Mutations in an antibody Fv against FlhC

The target was the flagellar transcriptional regulator FlhC from a Gammaproteobacteria bacterium.

Target sequence (residues named without a prefix): MNLEETAVLLLLRSQHLDVGTIMDLLDLGDREFREMTTRNSQIHELLEARRQGTLPAIEVEPKQCLACSEWFMPYASERYCSDPCKVAGNIQNV

Starting Fv (heavy chain H: and light chain L:, each numbered sequentially): VH: EVQLVESGGGLVQPGGSLRLSCAASGFTFSDYWMNWVRQAPGKGLEWVANINKNGILIYYVDSVRGRFTISRDNAKNSLYLQMNSLRAEDTAVYYCARDRRKQRFFPEHSFDYWGQGTLVTVSS VL: DIQMTQSPSTLSASVGDRVTITCRASQSIDSLLAWYQQKPRKAPKLLIYKASRLQSGVPSRFSGSGSGTEFTLTISSLQPDDFATYYCQQAQSLPPTFGGGTKVEIK

Predicted starting complex, target first:
Amino acid sequence: MNLEETAVLLLLRSQHLDVGTIMDLLDLGDREFREMTTRNSQIHELLEARRQGTLPAIEVEPKQCLACSEWFMPYASERYCSDPCKVAGNIQNV
Amino acid sequence: EVQLVESGGGLVQPGGSLRLSCAASGFTFSDYWMNWVRQAPGKGLEWVANINKNGILIYYVDSVRGRFTISRDNAKNSLYLQMNSLRAEDTAVYYCARDRRKQRFFPEHSFDYWGQGTLVTVSS
Amino acid sequence: DIQMTQSPSTLSASVGDRVTITCRASQSIDSLLAWYQQKPRKAPKLLIYKASRLQSGVPSRFSGSGSGTEFTLTISSLQPDDFATYYCQQAQSLPPTFGGGTKVEIK
């Protein structure tokens, strides 16, 4: 399984991101995504779970940095993608 | 039509300073990371610096760190490069380049539109 | 920093030839490689991103392949407009780095 398929599996578990947004974040076209779904049964299973409303909850969701809007996977309860953004956000909020 | 137009190049002595500008049009400038890439005469390409959409995240190639400052003014659709303590090896055409991706989950640093470049010559 | 080694440095070819240019990375960059075309006194133009994805407006005679450390750009049938210098560039990490270039000349 390549890096793109691993990333799709990670993001498809999100309760917040629709499939179109996931494809845009990963720079995937319709043809590429269909090919992945055909060759990877885990991707197919997650898409089916989404359609049926049975997607399992996950502990950590992808988020947009509060300072710069870059997408990242937070470590625990992080709101900022980096230390510079955290500093910038604390100045704005204080 | 996407356009990037650099200006501010010229002849300067070693130790001198120049400020480069890049005027952007034909796209929403504040949606994109921006870059400076340079090319010494008859040589290949070297990335110099980038800056994210709102100017908080900034990175430099080691050879210019501490001497060059990248900045942007989103209200003026403009990117800047302040170059201080210039050296002969900084002689190059400087290009303004746009990151291809408006949003992404993983880093990718490829450049879909470039300006025509502005020549900086550092010579005694 | 990731070093990019490009070969050959110069290539002589005729219109209609199949042209292959290679690029090697000093460590794995997955598929995060871009190819650029540059004509004299002009800015580079993006041809290929993510090793094999054709940028909008680029002729289909251009194709890219490879992953990990080894990459190729292929021009299936060289046209007069394709005589230029070509650069590969790793897009995975900062600083992004370029190959030394391949000049494709008429012969």

All structures and binding outcomes here were predicted by computation, and none was measured in an experiment.

The first variant carried H:Q103W in CDR-H3, where the glutamine hydrogen-bonded to D24 and W71 and rested against L25. The mutation was predicted to be neutral, so the starting design remained the reference, the best design so far. The tryptophan lay against L25 and W71 without either hydrogen bond, perhaps an even trade of polar for nonpolar contact.

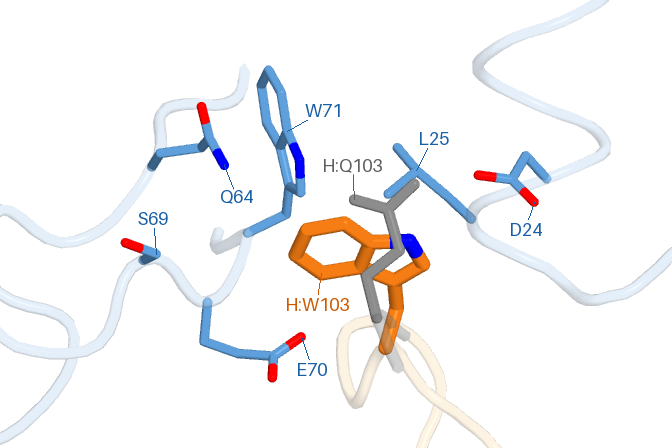
H:Q103W is shown with the old side chain in gray, the new one in orange and target residues, including D24, L25 and W71, in blue. Throughout, dashed lines are the polar contacts of just the one model drawn; a bond that most other predictions lack is treated as absent in the text.

The next variant combined H:Q103W with H:I58K and H:H109S, two positions without steady target contact. It was predicted to bind more tightly and became the reference. This time H:W103 hydrogen-bonded to D24 and touched L25, E70 and W71, while the backbone of H:R104 bonded to E70. H:K58 and H:S109 made no lasting contacts. Since the tryptophan alone had been neutral, one or both may have helped indirectly.

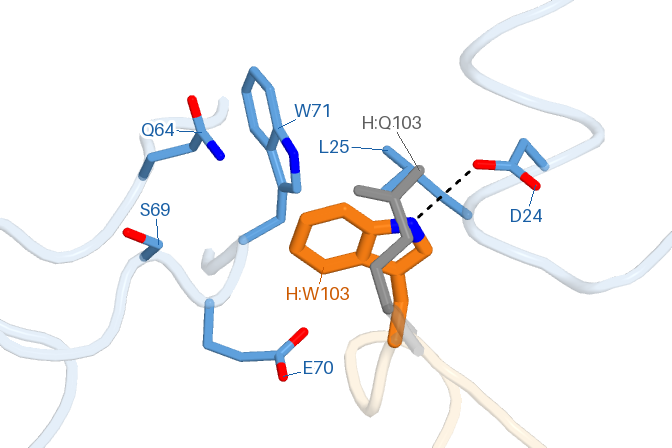
H:Q103W is shown beside target residues D24, L25, E70 and W71.

H:E108G removed a CDR-H3 glutamate that had no steady partner on the target. The change was computed to be favorable and was carried forward. The glycine had no partner either, but H:W103 now reached L11 and L26, and H:K102 met L25. The glutamate had lain near D27 in the starting design, so relief of charge repulsion was one possible reason, and a more flexible loop another.

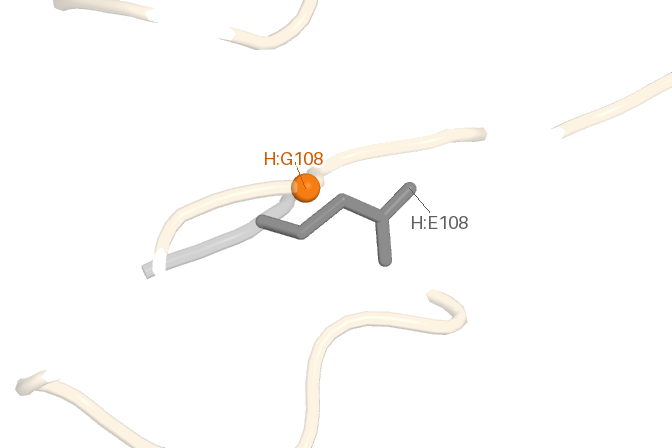
H:E108G is shown with no target residue near enough to draw.

H:R100Y, H:K102E and L:L32N together replaced an arginine salt-bridged to D27, a lysine lying against L25 and a leucine that grazed L3. The variant came out far behind in the prediction. It could not be placed reliably on the target, so its contacts were unknown. Losing positive charges and adding a negative one near D24 and D27 was a plausible cause.

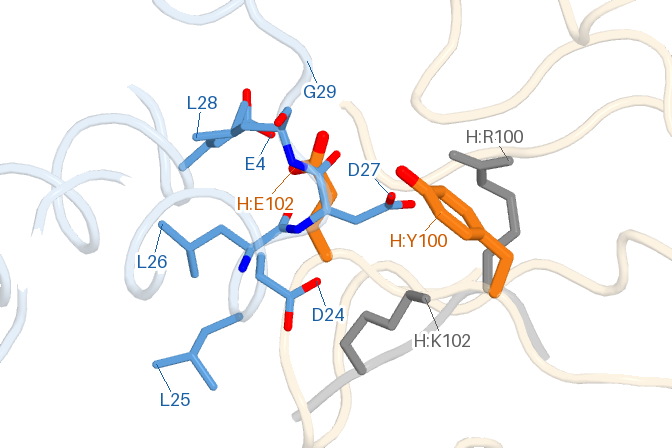
H:R100Y and H:K102E are overlaid on the reference pose near target residues D24, L25 and D27.

In the light chain, L:D30M was paired with L:R53H. The CDR-L1 aspartate touched target residue L3 and hydrogen-bonded to its backbone, while the CDR-L2 arginine formed a salt bridge with E4 and leaned on E32. The pair was predicted to be strongly deleterious. Methionine still touched L3 but lacked the hydrogen bond, and histidine bonded to E32 without bridging to E4. Either loss could have mattered.

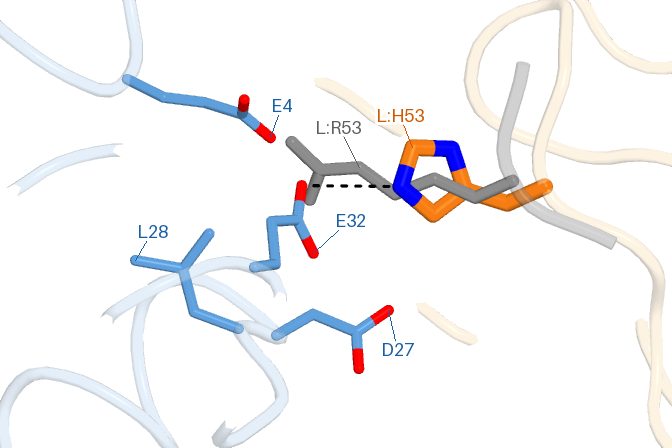
L:R53H is shown near target residues E4 and E32.

Another variant joined H:K53P and H:I56D in CDR-H2 with L:D30S. The lysine had brushed E70, the isoleucine had covered P84 and C85, and the aspartate had held the L3 backbone. This design was expected to be a much weaker binder. No dependable pose emerged to explain why, although a charge against the nonpolar P84 or a proline constraining the loop could have been costly.

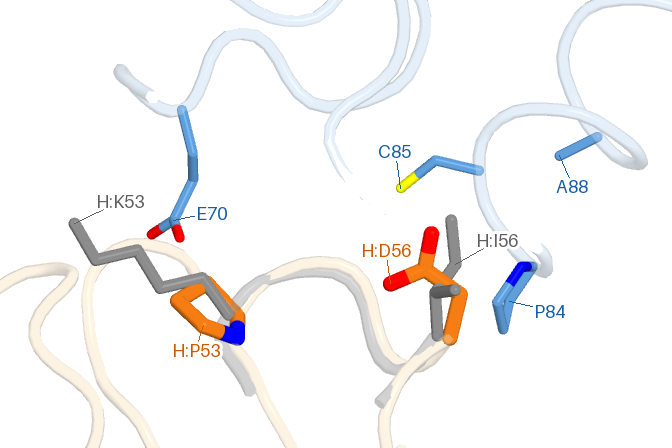
H:K53P and H:I56D are overlaid on the reference pose near target residues E70, P84 and C85.

H:R104I, H:F105V and L:D30Q came next. In the reference, the arginine hydrogen-bonded to the C81 backbone, the phenylalanine sat against F72 and C81, and the aspartate bonded to L3. The combination was computed to be highly unfavorable. Isoleucine only skimmed E70, valine lay against L25 and W71, and glutamine touched L3 without the bond. Losing an aromatic ring and the hydrogen bonds probably hurt, but their effects could not be separated.

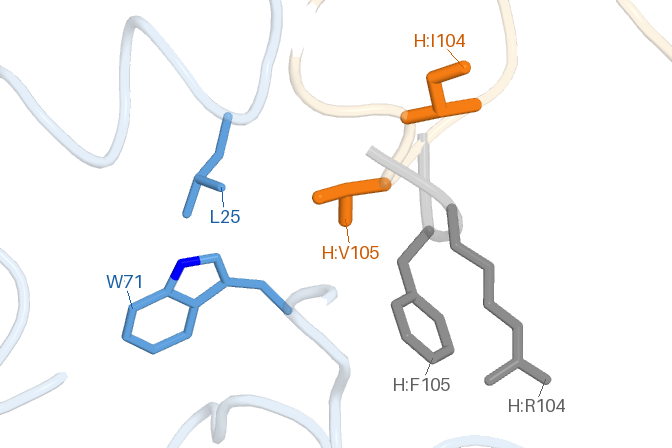
H:R104I and H:F105V are shown near target residues L25 and W71, with the old binder overlaid on the new pose.

H:R104P, H:P107G and L:R53K altered, respectively, the arginine bonded to C81, a proline resting on L3 and the arginine bridging to E4. The variant was predicted to bind far more weakly. Neither new heavy-chain residue kept steady contact, and the lysine paired with E32 instead of E4. H:F105 and H:F106 also lost packing, suggesting that adding one proline and removing another had reshaped CDR-H3.

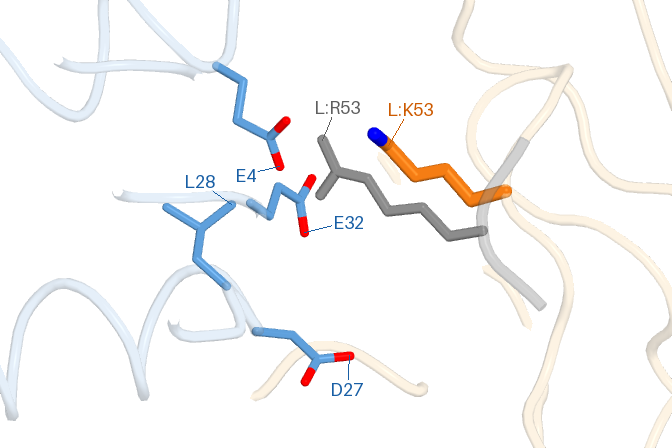
L:R53K is shown near target residues E4 and E32.

H:I56N, H:W103F and L:D30S changed the isoleucine on P84 and C85, the CDR-H3 tryptophan and the aspartate at L3. That tryptophan touched L11, L25, L26 and W71 and hydrogen-bonded to the W71 backbone. In the prediction this variant fell far behind. Its pose was too uncertain to assign a cause, though the mutations reduced nonpolar surface at both heavy-chain positions.

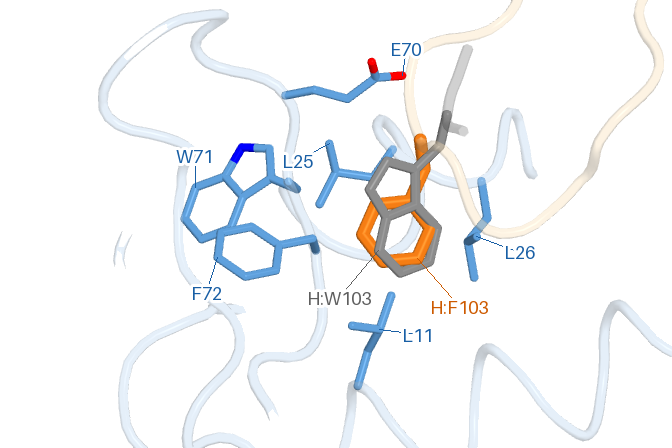
H:W103F is shown among target residues L11, L25, L26 and W71.

L:R53H was then tried alone, again replacing the arginine that contacted E4 and E32. It was predicted to be deleterious. Histidine hydrogen-bonded to E32 but, being shorter and mostly uncharged, apparently could not replace the salt bridge to E4. The penalty had been larger alongside L:D30M, implying that the methionine had added a cost.

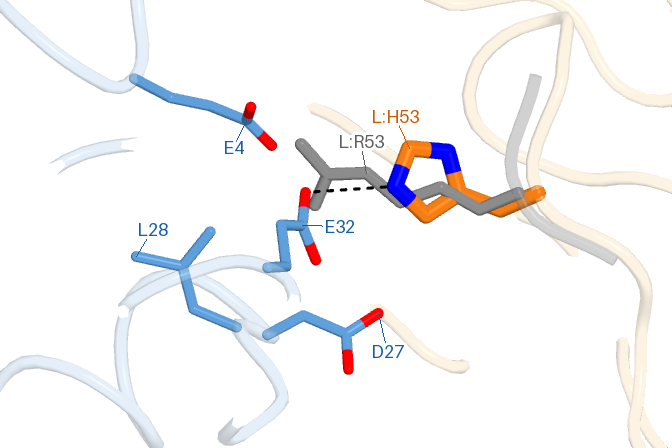
L:R53H is shown with target residues E4, D27, L28 and E32.

L:K50R exchanged a CDR-L2 lysine that formed a salt bridge with E4 and hydrogen-bonded to the backbones of L26 and D27. The result was expected to be a far weaker binder. Arginine kept the salt bridge but lost the backbone bonds. Charge alone seemed insufficient here, as the compact ammonium group of lysine probably fitted where a broad guanidinium could not.

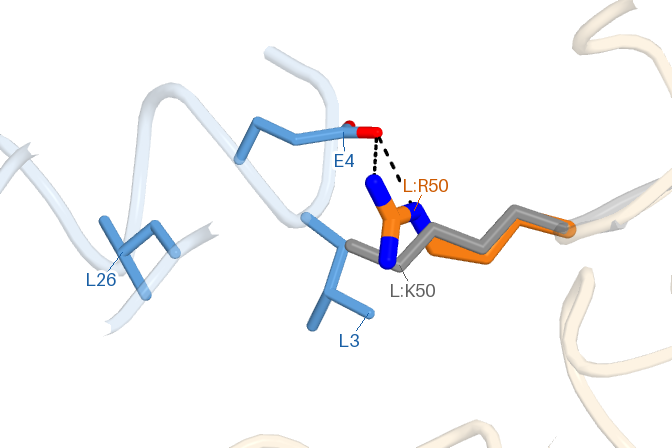
L:K50R is shown near target residues L3, E4 and L26, with the old binder overlaid on the new pose.

H:R104N and L:Q92L replaced the arginine bonded to the C81 backbone and a CDR-L3 glutamine in marginal contact with target residue L3. The pair was predicted to be beneficial and gave the new reference. H:N104 bonded through its backbone to E70, while the leucine remained peripheral. H:W103 shifted from L11 and L26 toward D24 and E70, and H:R101 settled against D27. The loop may have seated better, but neither mutation was tested alone.

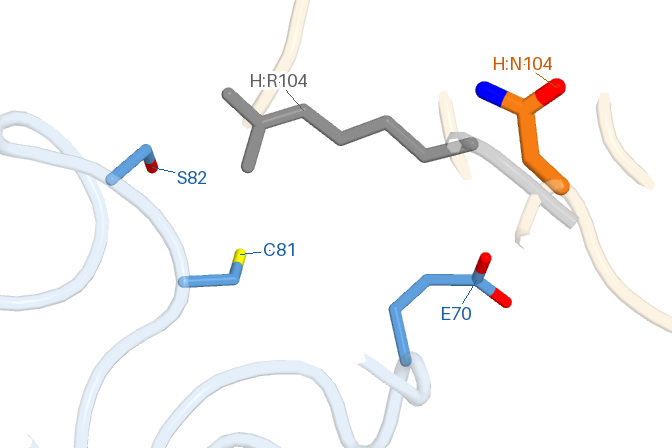
H:R104N is shown beside target residues E70, C81 and S82.

L:D30P removed the aspartate that touched L3 and bonded to its backbone. This variant came out behind the new reference in the prediction. Proline made no steady contact, and L:K50 lost its bond to L26. Like methionine and glutamine before it, proline did not reproduce the hydrogen bond, suggesting that a short carboxylate suited the exposed backbone at the start of this target helix.

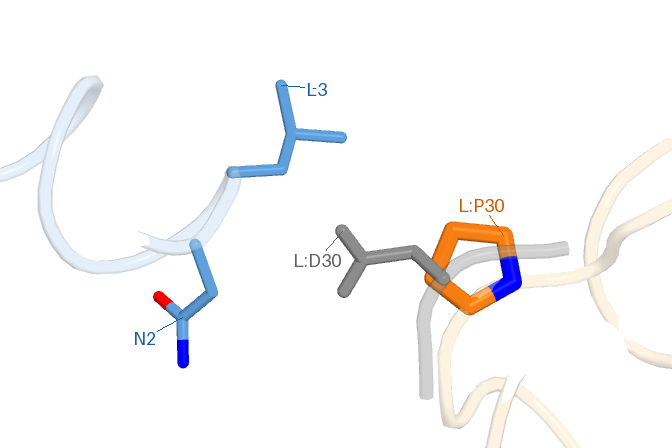
L:D30P is shown beside target residues N2 and L3.

H:R100M took away the arginine salt-bridged to D27. Binding was predicted to be much weaker. Methionine, long but uncharged, scarcely reached D27, which pointed to the charge pair as the main contribution of this position. That reading also fitted the earlier variant containing H:R100Y.

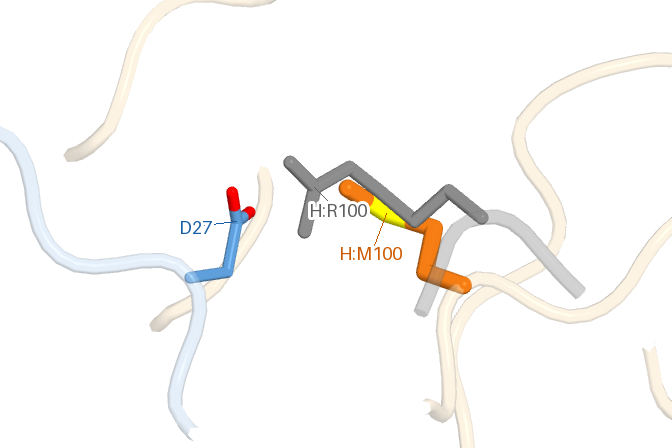
H:R100M is shown beside target residue D27.

H:R101Y changed the neighboring arginine, which lay against D27. The mutation was computed to be very unfavorable. Tyrosine touched L25 and D27 and gained hydrogen bonds to the D24 and L25 backbones, but H:W103 left D24 and E70, and H:N104 lost its bond to E70. The new contacts apparently could not offset a rearranged loop and less positive charge beside an acidic patch.

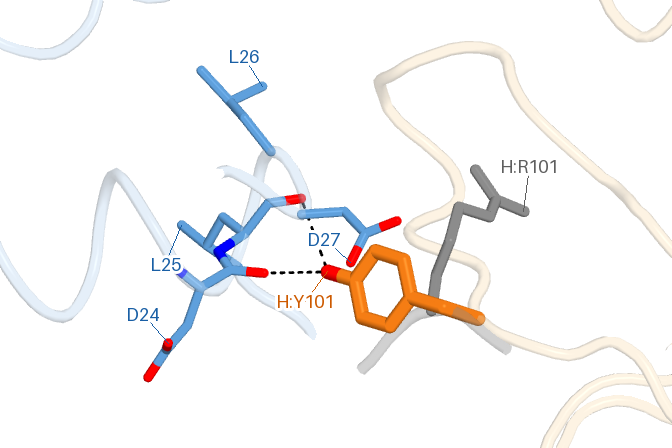
H:R101Y is shown with target residues D24, L25, L26 and D27.

H:N52R put a long, charged side chain in place of a CDR-H2 asparagine that lightly touched C68. The variant was predicted to bind more weakly. Arginine only grazed E70 and formed no salt bridge, while CDR-H3 lost some packing on D24 and D27. The local contacts did not clearly explain the result.

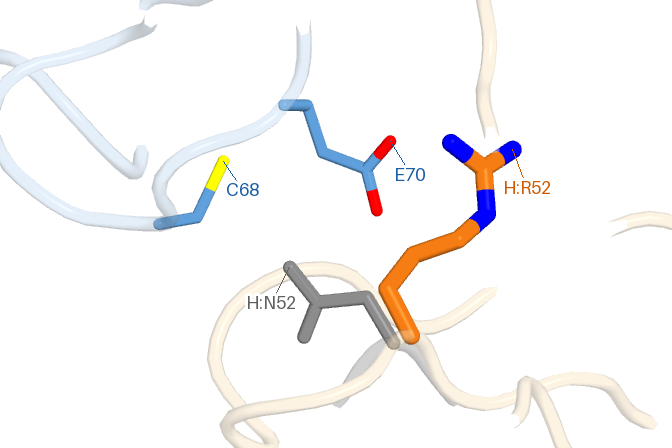
H:N52R is shown near target residues C68 and E70.

The best design overall carried H:I58K, H:Q103W, H:R104N, H:E108G, H:H109S and L:Q92L. It was predicted to bind far more tightly than the starting Fv, and its interface was modeled with confidence.

Final sequence: VH: EVQLVESGGGLVQPGGSLRLSCAASGFTFSDYWMNWVRQAPGKGLEWVANINKNGILKYYVDSVRGRFTISRDNAKNSLYLQMNSLRAEDTAVYYCARDRRKWNFFPGSSFDYWGQGTLVTVSS VL: DIQMTQSPSTLSASVGDRVTITCRASQSIDSLLAWYQQKPRKAPKLLIYKASRLQSGVPSRFSGSGSGTEFTLTISSLQPDDFATYYCQQALSLPPTFGGGTKVEIK

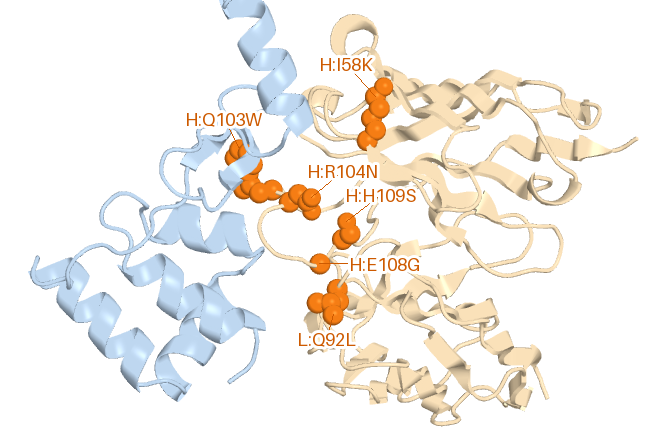
The whole final complex is shown with the target in pale blue, the binder in pale orange and the side chains that differ from the start as orange spheres.

The predictions favored well-placed positive charges against the acidic residues of FlhC: arginines at H:100 and H:101 beside D27, arginine at L:53 for E4 and E32, and lysine at L:50 to reach both E4 and the backbone of L26 and D27. H:K102 added a salt bridge to D24, and aspartate was preferred at L:30 for the L3 backbone. The large aromatics H:W103, H:F105 and H:F106 covered the nonpolar surface around A7, L11, L25, L26 and W71, while H:I56 and H:L57 covered P84 and C85, although support for these rested mainly on modeled contacts and combined mutations.

The favored design also had glycine instead of glutamate at H:108 and, as part of a pair of mutations, asparagine at H:104. The predictions argued against neutralizing the basic contact residues, treating lysine and arginine as interchangeable, or giving up the light chain's hydrogen bonds to the target backbone. Less directly, they disfavored making the nonpolar contact residues smaller or more polar.